# Antibody Fv design against putative regulatory protein ENV51_05230

Target, the bacterial putative regulatory protein ENV51_05230 (possibly a single domain): MSSNNQLINVGFGNIVFASRIVAIAIPNSAPMKRFKEDARESGKLIDVTHGRRTRSIIITDSGHIILSAVQPETISQRIGLEASSL

Starting Fv (chains H: and L:, each numbered sequentially; unprefixed residues are the target's): VH: QVQLQQPGAELVQPGTSVRLSCKASGYTFTSYNMHWVKQRPGQGLEWIGEINPKNGDTNYNEKFKTKATLTVDKSSSTAYMQLSSLTSEDSAVYYCTRLFDDLDGKDYWGQGTLVTVSA VL: DIQMTQSPASLSASVGETVTITCRASGNIGNDLAWYQQKQGKSPQLLVYNANNLLDGVPSRFSGSESGTQYSLKINSLQPEDFGSYYCQHDGLFRTTFGSGTKLELK

Computed backbone of the complex, before any changes:
Amino acid sequence: MSSNNQLINVGFGNIVFASRIVAIAIPNSAPMKRFKEDARESGKLIDVTHGRRTRSIIITDSGHIILSAVQPETISQRIGLEASSL
Amino acid sequence: QVQLQQPGAELVQPGTSVRLSCKASGYTFTSYNMHWVKQRPGQGLEWIGEINPKNGDTNYNEKFKTKATLTVDKSSSTAYMQLSSLTSEDSAVYYCTRLFDDLDGKDYWGQGTLVTVSA
Amino acid sequence: DIQMTQSPASLSASVGETVTITCRASGNIGNDLAWYQQKQGKSPQLLVYNANNLLDGVPSRFSGSESGTQYSLKINSLQPEDFGSYYCQHDGLFRTTFGSGTKLELK
Repeated sequence: MSSNNQLINVGFGNIVFASRIVAIAIPNSAPMKRFKEDARESGKLIDVTHGRRTRSIIITDSGHIILSAVQPETISQRIGLEASSL
Repeated sequence: QVQLQQPGAELVQPGTSVRLSCKASGYTFTSYNMHWVKQRPGQGLEWIGEINPKNGDTNYNEKFKTKATLTVDKSSSTAYMQLSSLTSEDSAVYYCTRLFDDLDGKDYWGQGTLVTVSA
Repeated sequence: DIQMTQSPASLSASVGETVTITCRASGNIGNDLAWYQQKQGKSPQLLVYNANNLLDGVPSRFSGSESGTQYSLKINSLQPEDFGSYYCQHDGLFRTTFGSGTKLELK
């Protein structure tokens, strides 16, 4: 049914359900800056960078945007490793 | 227009302490960590540590853990670094900086404070 | 902790030459490496982020590259304003590390 009860650390012990992730984006573009600001204004921005540099933008199926200081490759590897551990 | 304002110079005696200031303006002070960097004359850059202005949490370079103490005053948007037990090895320029974040597109540096520890 | 070994420590070159400065990380840091320029008497300025992305406004004669744990800054056709000091930098989750620096001097 779903092996995606998997929990992913997205930096500093902040946890997201892997099954709720739609996309992981790189933050270095003008559209991403606007996307972040739209999320902030609508109350859908979750900043878990702890003031460190934003390396990943995680888009969830609820429309929330999570800002993470963890590299997108690392998050992707965590999803792959956790999924394979069954 | 983000600005980080530092005093230009401090002349201090060995064995004393000094507190350096960094006044931030033009952005939401509590949203970004403040970093401190040392540069001795003719030498390279050394990262001292960082502070999260929202909650006061710090990370230090191990080399500076007993030398430097980072604090903030949220009401004045000012970061502080205290240097203790000063020696000639502490004579340097000290920068405060808000490091690059891809979403903001720029790094910001203070002009630096020259600390001179005179014998 | 990740350590950054930068070389050379100093480099003399003429206007119009092409130079390369290198940094080696003590472990895997992916593309999480930046290059800074510092002119005498000034604060450092970011040139390159994510190993090979130029900051807006940086001349295209600058380029960054990576191979394994080795990172390079290449400056094609040096201009008079390019002389100064260069630093690599890694910004990890709990620590920032600068390379030891390279002083680029006019021959």

All structures and outcomes here come from a prediction model, so real binding may differ.

## 1. H:S31->T

H:S31, in CDR-H1, only grazes target G51. Replacing it with threonine is predicted to be tolerated, and the starting design remains the running best. The threonine grazes G51 too, so its extra methyl group appears to find nothing useful.

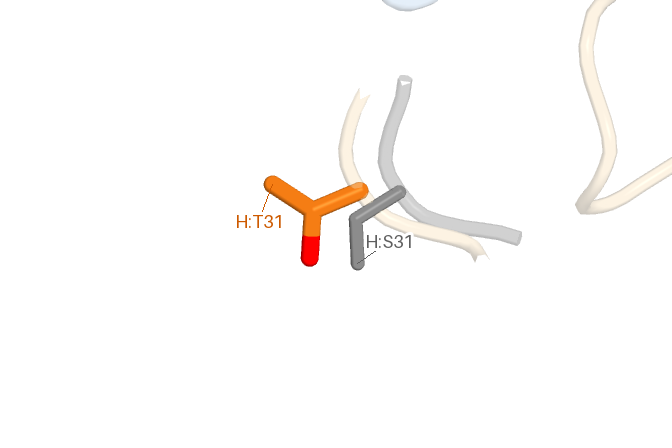
H:S31->T, with the old side chain gray and the new one orange; target residues, blue in these close-ups, are too distant to appear. Here and below, any dashes link polar atoms that lie close in one sampled model; the text follows the consensus of the predictions, so the two can differ.

## 2. L:D91->N

L:D91, in CDR-L3, forms salt bridges with R52 and R55, and its backbone hydrogen-bonds to R55. With neutral asparagine, predicted binding is about the same and the running best stands.

L:N91 merely brushes R55. Hydrogen bonds from H:N33 to H50 and L:G92 to R52 also disappear, as does L:L93's contact with A69. The contacts do not explain why these losses cost so little.

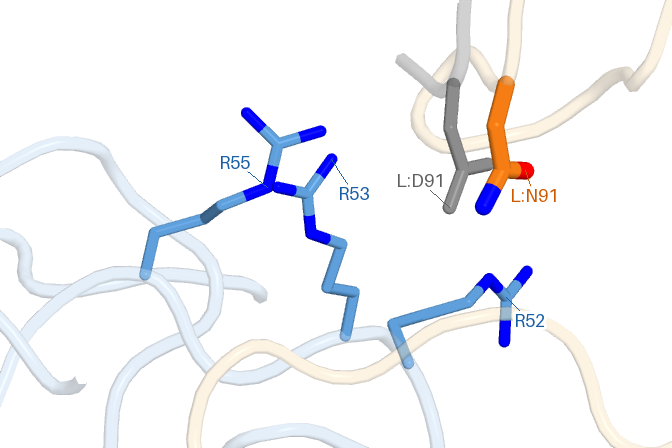
L:D91->N beside target R52, R53 and R55.

## 3. L:T96->R

L:T96, in CDR-L3, lies at the edge of R52. Arginine leaves the score essentially level and is not kept.

L:R96 has no lasting target contact, but other contacts shift. For example, L:D91 gains a salt bridge to R53 while L:D32 loses one, and H:L103 reaches I57. The gains and losses may cancel.

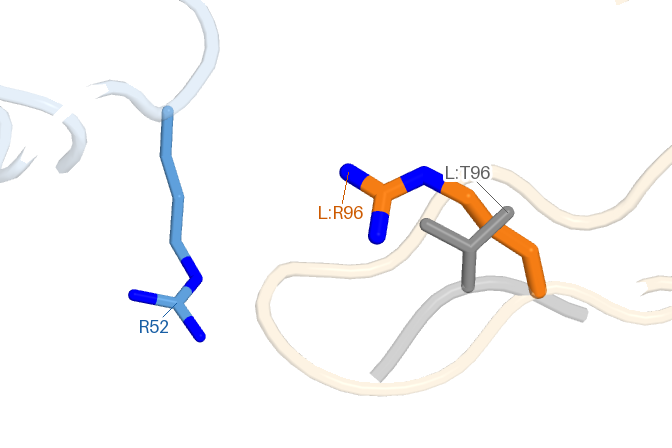
L:T96->R near target R52.

## 4. H:N52->Y, L:Y49->S, L:L93->R

H:N52 in CDR-H2 skims H50, and framework residue L:Y49 skims R53. L:L93 in CDR-L3 rests against F12, A69 and V70, with a backbone hydrogen bond to R52. The combination is predicted to improve binding and becomes the running best.

H:Y52 lies against H50 and G51. L:S49 makes no consistent contact, L:R93 retains only the backbone bond, and H:N33 loses its bond to H50. An aromatic ring covering the target loop is a plausible source of the gain, but no replacement is isolated here.

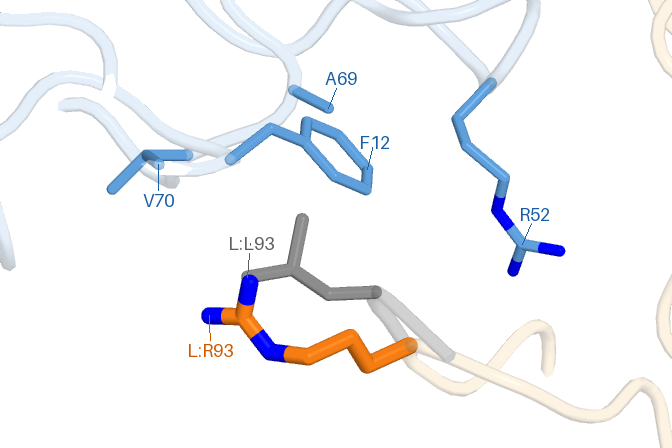
L:L93->R with target F12, R52, A69 and V70.

## 5. H:S31->V, H:Y52->S, L:R93->K

H:S31 is in marginal contact with D47 and G51, H:Y52 covers H50 and G51, and L:R93 bonds to R52 through its backbone. Predicted binding is weaker for this variant, which is dropped.

The model cannot place the Fv confidently. Serine is probably too small to substitute for the ring, though the other replacements may contribute.

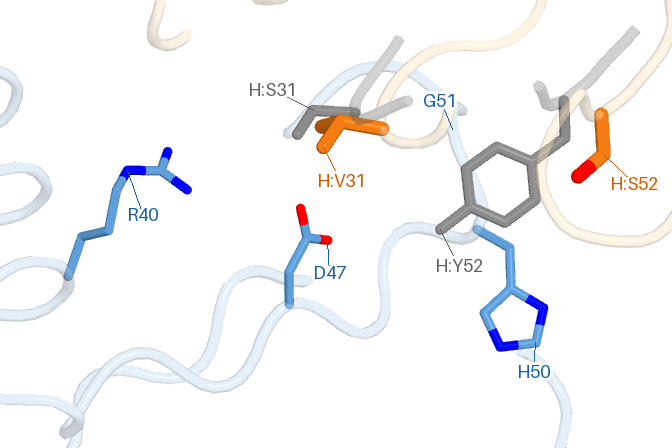
H:Y52->S and H:S31->V with target R40, D47, H50 and G51.

## 6. H:D102->P

H:D102, in CDR-H3, sits against P27 and forms a salt bridge with R53. Proline is predicted to be advantageous, giving a new running best.

H:P102 packs against both P27 and R53, and neighbouring H:D101 now nestles against T54. Proline restricts the backbone and may hold the loop in a shape that fits, outweighing the lost charge pair.

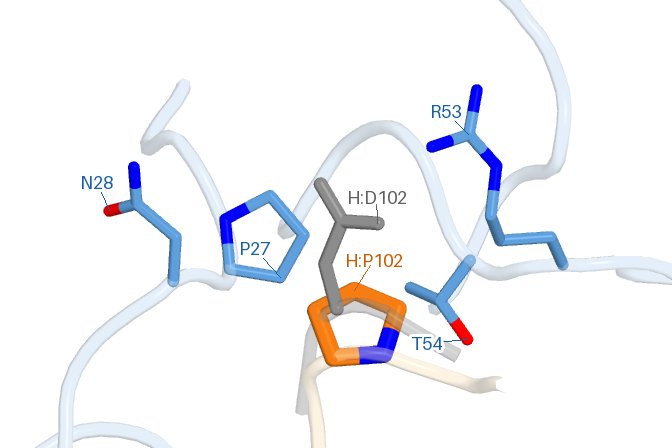
H:D102->P among target P27, N28, R53 and T54.

## 7. H:Y32->F, L:D32->T

H:Y32 in CDR-H1 hydrogen-bonds to K36, while L:D32 in CDR-L1 pairs with R53 and R55. These replacements are predicted to be severely damaging and are discarded.

H:F32 only grazes G51, and L:T32 only grazes Q71. Removing the hydroxyl and the carboxylate probably deprives basic target residues of their partners, but the cost cannot be divided between them.

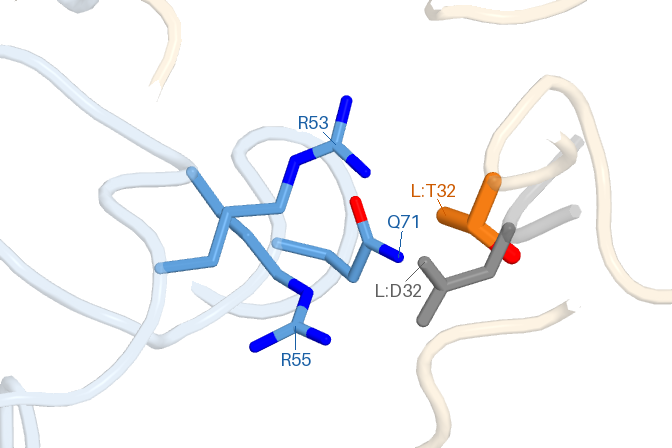
L:D32->T with target R53, R55 and Q71.

## 8. H:L103->N

H:L103, in CDR-H3, fits among P27, T54, helix residues M32 and K36, and strand residues I57 and L67. Asparagine is predicted to impair binding greatly, so leucine stays.

No reliable pose emerges. The amide is similar in size to leucine's side chain, which suggests that this largely hydrophobic pocket needs a nonpolar occupant.

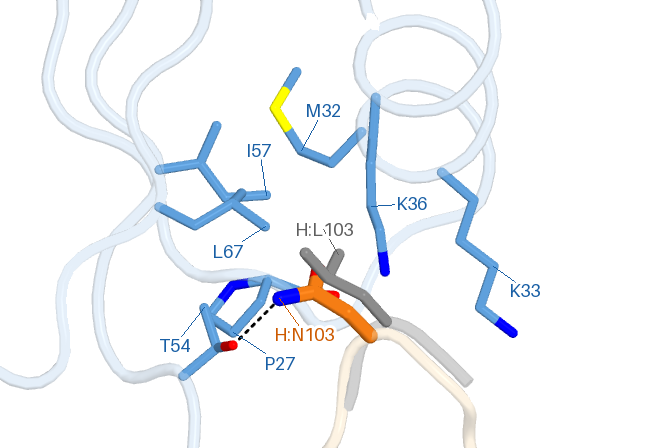
H:L103->N with target P27, M32, K33, K36, T54, I57 and L67.

## 9. H:L103->H, L:D32->N, L:F94->D

H:L103 fills that pocket, L:D32 pairs with R53 and R55, and L:F94 in CDR-L3 lightly contacts R52. The variant is far inferior by the score and is set aside.

Its placement on the target is uncertain. A polar ring in the pocket and the lost charge at L:32 are both plausible causes, and the effect of L:D94 cannot be separated.

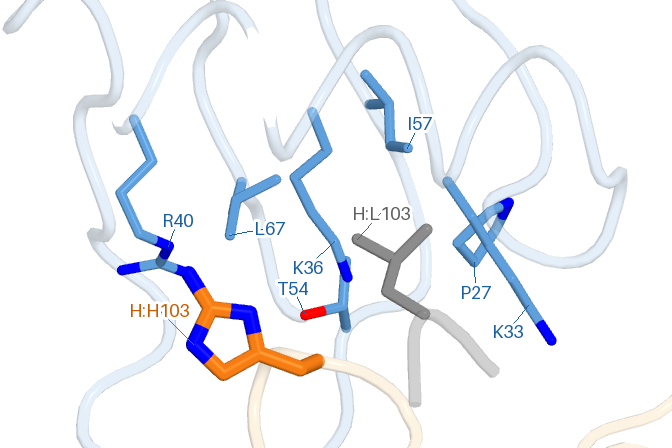
H:L103->H with nearby target residues including P27, K36, I57 and L67.

## 10. H:L103->D

Here the pocket leucine, with its contacts to P27, M32, K36, T54, I57 and L67, gives way to aspartate. Predicted binding is weaker, and the running best is unchanged.

H:D103 forms a salt bridge with K36, and L:D91 gains one with R52. However, the pocket packing disappears, along with H:D101's hold on T54. Pairing with K36 may explain why aspartate costs less than asparagine, yet it apparently cannot replace hydrophobic burial.

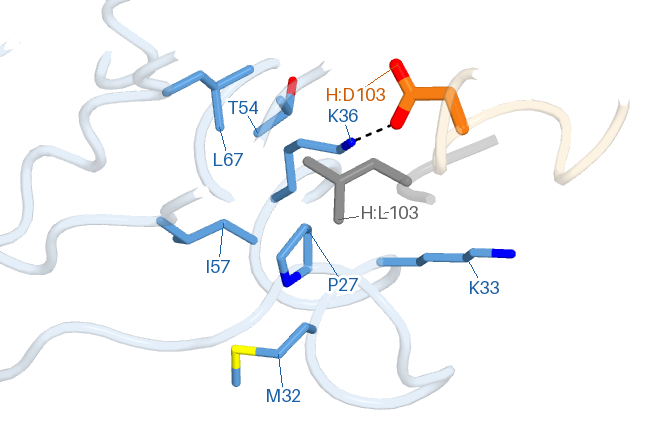
H:L103->D with target residues including M32, K36, T54, I57 and L67.

## 11. H:D57->T, H:D101->Y, H:D104->Y

H:D57 in CDR-H2 hydrogen-bonds to H50. In CDR-H3, H:D101 sits against T54 and bonds to its backbone and side chain, while H:D104 skims K33. Together the replacements are predicted to be very damaging, and none is kept.

The model finds no convincing pose. Tyrosine may be too bulky to reproduce H:D101's bonds, and the variant also removes considerable negative charge facing a basic surface.

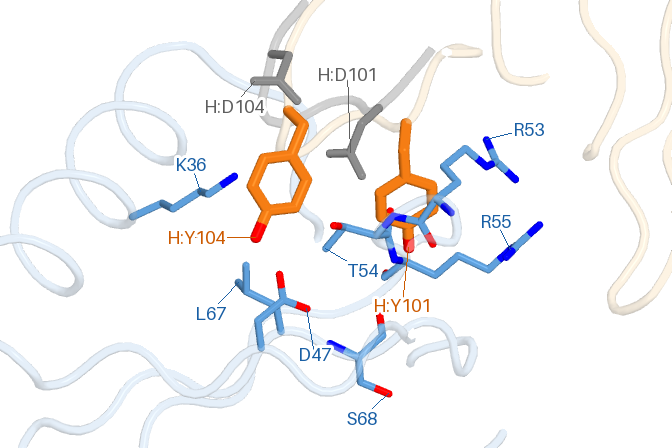
H:D101->Y and H:D104->Y, laid onto the earlier design's pose, near target K36, R53, T54 and R55.

## 12. H:D101->T, H:G105->I

H:D101 holds T54, and H:G105, also in CDR-H3, has a faint contact with K33. Predicted binding is much weaker, so the running best stays.

Again the pose is unresolved. Threonine may fail to replace the carboxylate's hydrogen bonds, or isoleucine may disrupt a loop shape that glycine allows.

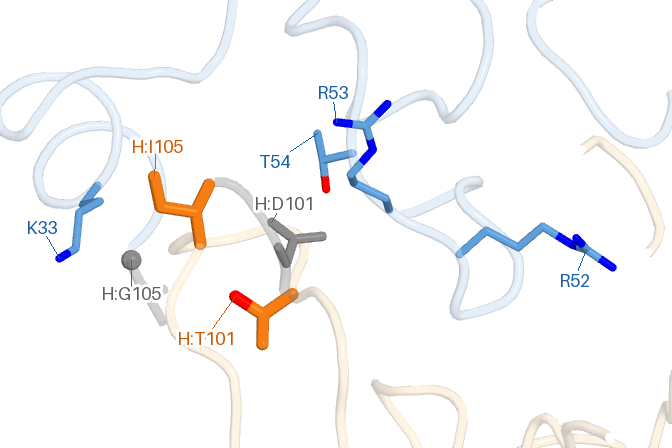
H:D101->T and H:G105->I, laid onto the earlier design's pose, near target K33, R52, R53 and T54.

## 13. H:Y52->Q

H:Y52 spans H50 and G51. Glutamine is inferior by the score, and tyrosine is retained.

H:Q52 still meets H50 but loses G51, and new contacts from H:E50 and L:D91 to R52 do not compensate. A flat ring probably covers the exposed backbone at glycine better than a flexible side chain does.

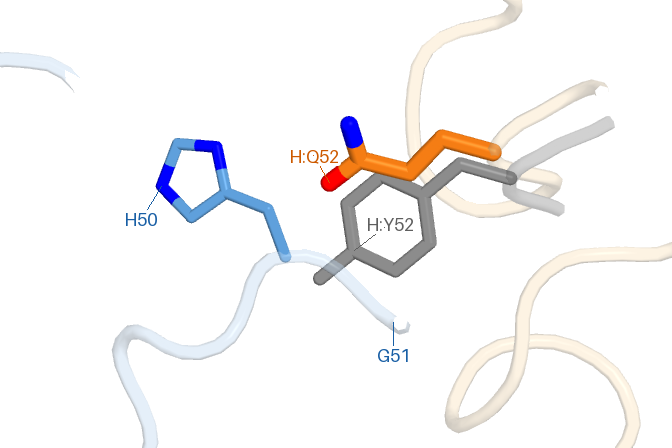
H:Y52->Q beside target H50 and G51.

## 14. H:Y52->F, L:R93->T, L:F94->M

H:Y52 covers H50 and G51, L:R93 makes its backbone bond to R52, and L:F94 brushes R52. The set is predicted to be tolerated, without displacing the running best.

H:F52 and L:T93 preserve their predecessors' contacts, while L:M94 has no stable partner. L:D32 gains a hydrogen bond to Q71, and L:D91 loses its salt bridge to R55. This suggests that the ring matters more than the hydroxyl at H:52, and that L:93 works mainly through its backbone.

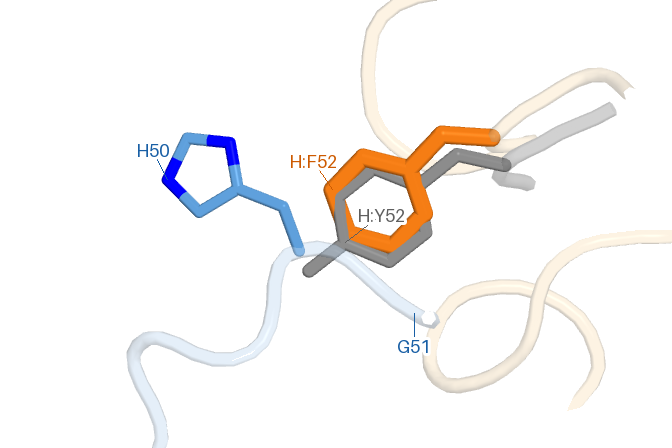
H:Y52->F beside target H50 and G51.

## 15. L:D91->E, L:R93->L

L:D91 engages R55 through a salt bridge and a backbone hydrogen bond, and L:R93 has its backbone bond to R52. Predicted binding is stronger with this pair, which becomes the running best.

Both backbone bonds persist, but L:E91 makes its salt bridge with R53. L:D32 gains a bond to Q71, and L:F94 settles against F12. Glutamate's longer reach may help, as may removing a positive charge near the target's arginines; neither is tested alone.

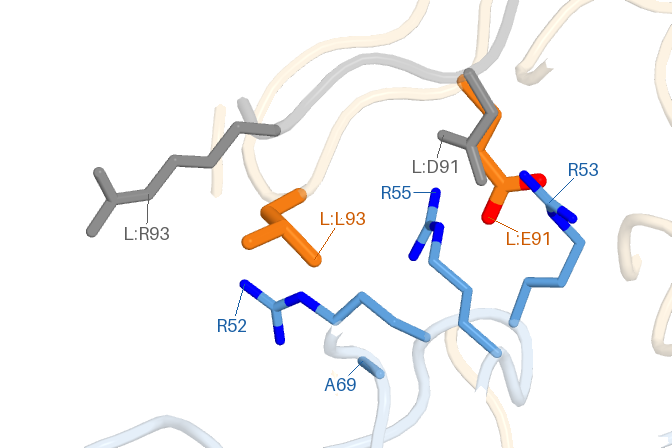
L:D91->E and L:R93->L with target R52, R53, R55 and A69.

## 16. H:L103->P, L:L93->A

H:L103 now contacts K33 as well as P27, M32, K36, T54, I57 and L67. L:L93 bonds to R52 through its backbone. This variant is predicted to impair binding sharply and is not adopted.

L:A93 keeps the backbone bond, but H:P103 reaches only P27 and K36. Packing of H:D101 on T54 and L:F94 on F12 is lost, while new contacts form with N28, K36 and R53. An underfilled pocket is the likeliest cause, though alanine may contribute.

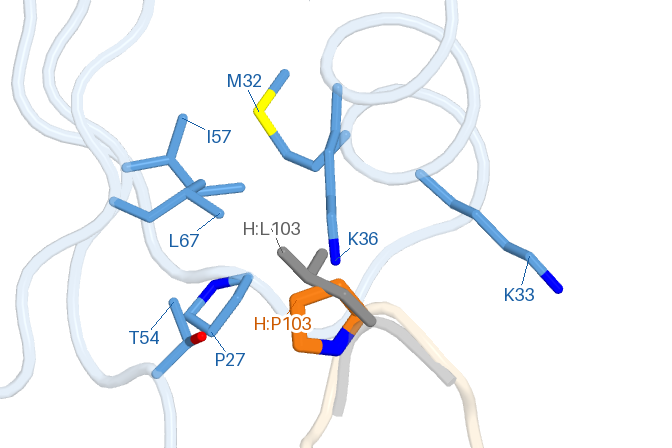
H:L103->P with target residues including P27, M32, K36, I57 and L67.

## The final design

The best design overall is variant 15: VH: QVQLQQPGAELVQPGTSVRLSCKASGYTFTSYNMHWVKQRPGQGLEWIGEIYPKNGDTNYNEKFKTKATLTVDKSSSTAYMQLSSLTSEDSAVYYCTRLFDPLDGKDYWGQGTLVTVSA VL: DIQMTQSPASLSASVGETVTITCRASGNIGNDLAWYQQKQGKSPQLLVSNANNLLDGVPSRFSGSESGTQYSLKINSLQPEDFGSYYCQHEGLFRTTFGSGTKLELK

It carries H:N52->Y, H:D102->P, L:Y49->S and L:D91->E, with L:93 back to leucine. It is far superior to the start by the score, and its interface is predicted with confidence.

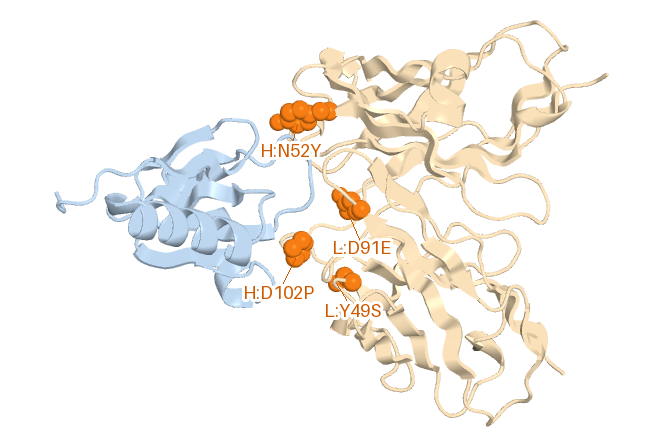
The whole final complex, with the target pale blue, the binder pale orange and side chains that differ from the start as orange spheres.

## What the predictions favor against this target

The predictions favor a CDR-H3 that places leucine at H:103 in the pocket around M32, I57 and L67. Beside it, proline at H:102 fits against P27 and R53, and aspartate at H:101 hydrogen-bonds to T54. An aromatic ring at H:52 suits H50 and G51, alongside H:N33's backbone bond to G51.

The basic surface appears to suit acidic partners, with L:D32 facing R53 and R55 and L:E91 facing R53, while H:Y32 offers a hydroxyl to K36. The evidence for H:D101, H:Y32 and L:D32 comes only from combined replacements. L:93 bonds through its backbone and accepts varied side chains, and L:F94 adds contact with F12.

Avoid polar or charged residues, and probably proline, at H:103, and avoid giving up the ring at H:52. Salt bridges alone are a poor guide: the predictions accept losing them at L:91, favor proline over one at H:102, and prefer a filled pocket to a new one at H:103.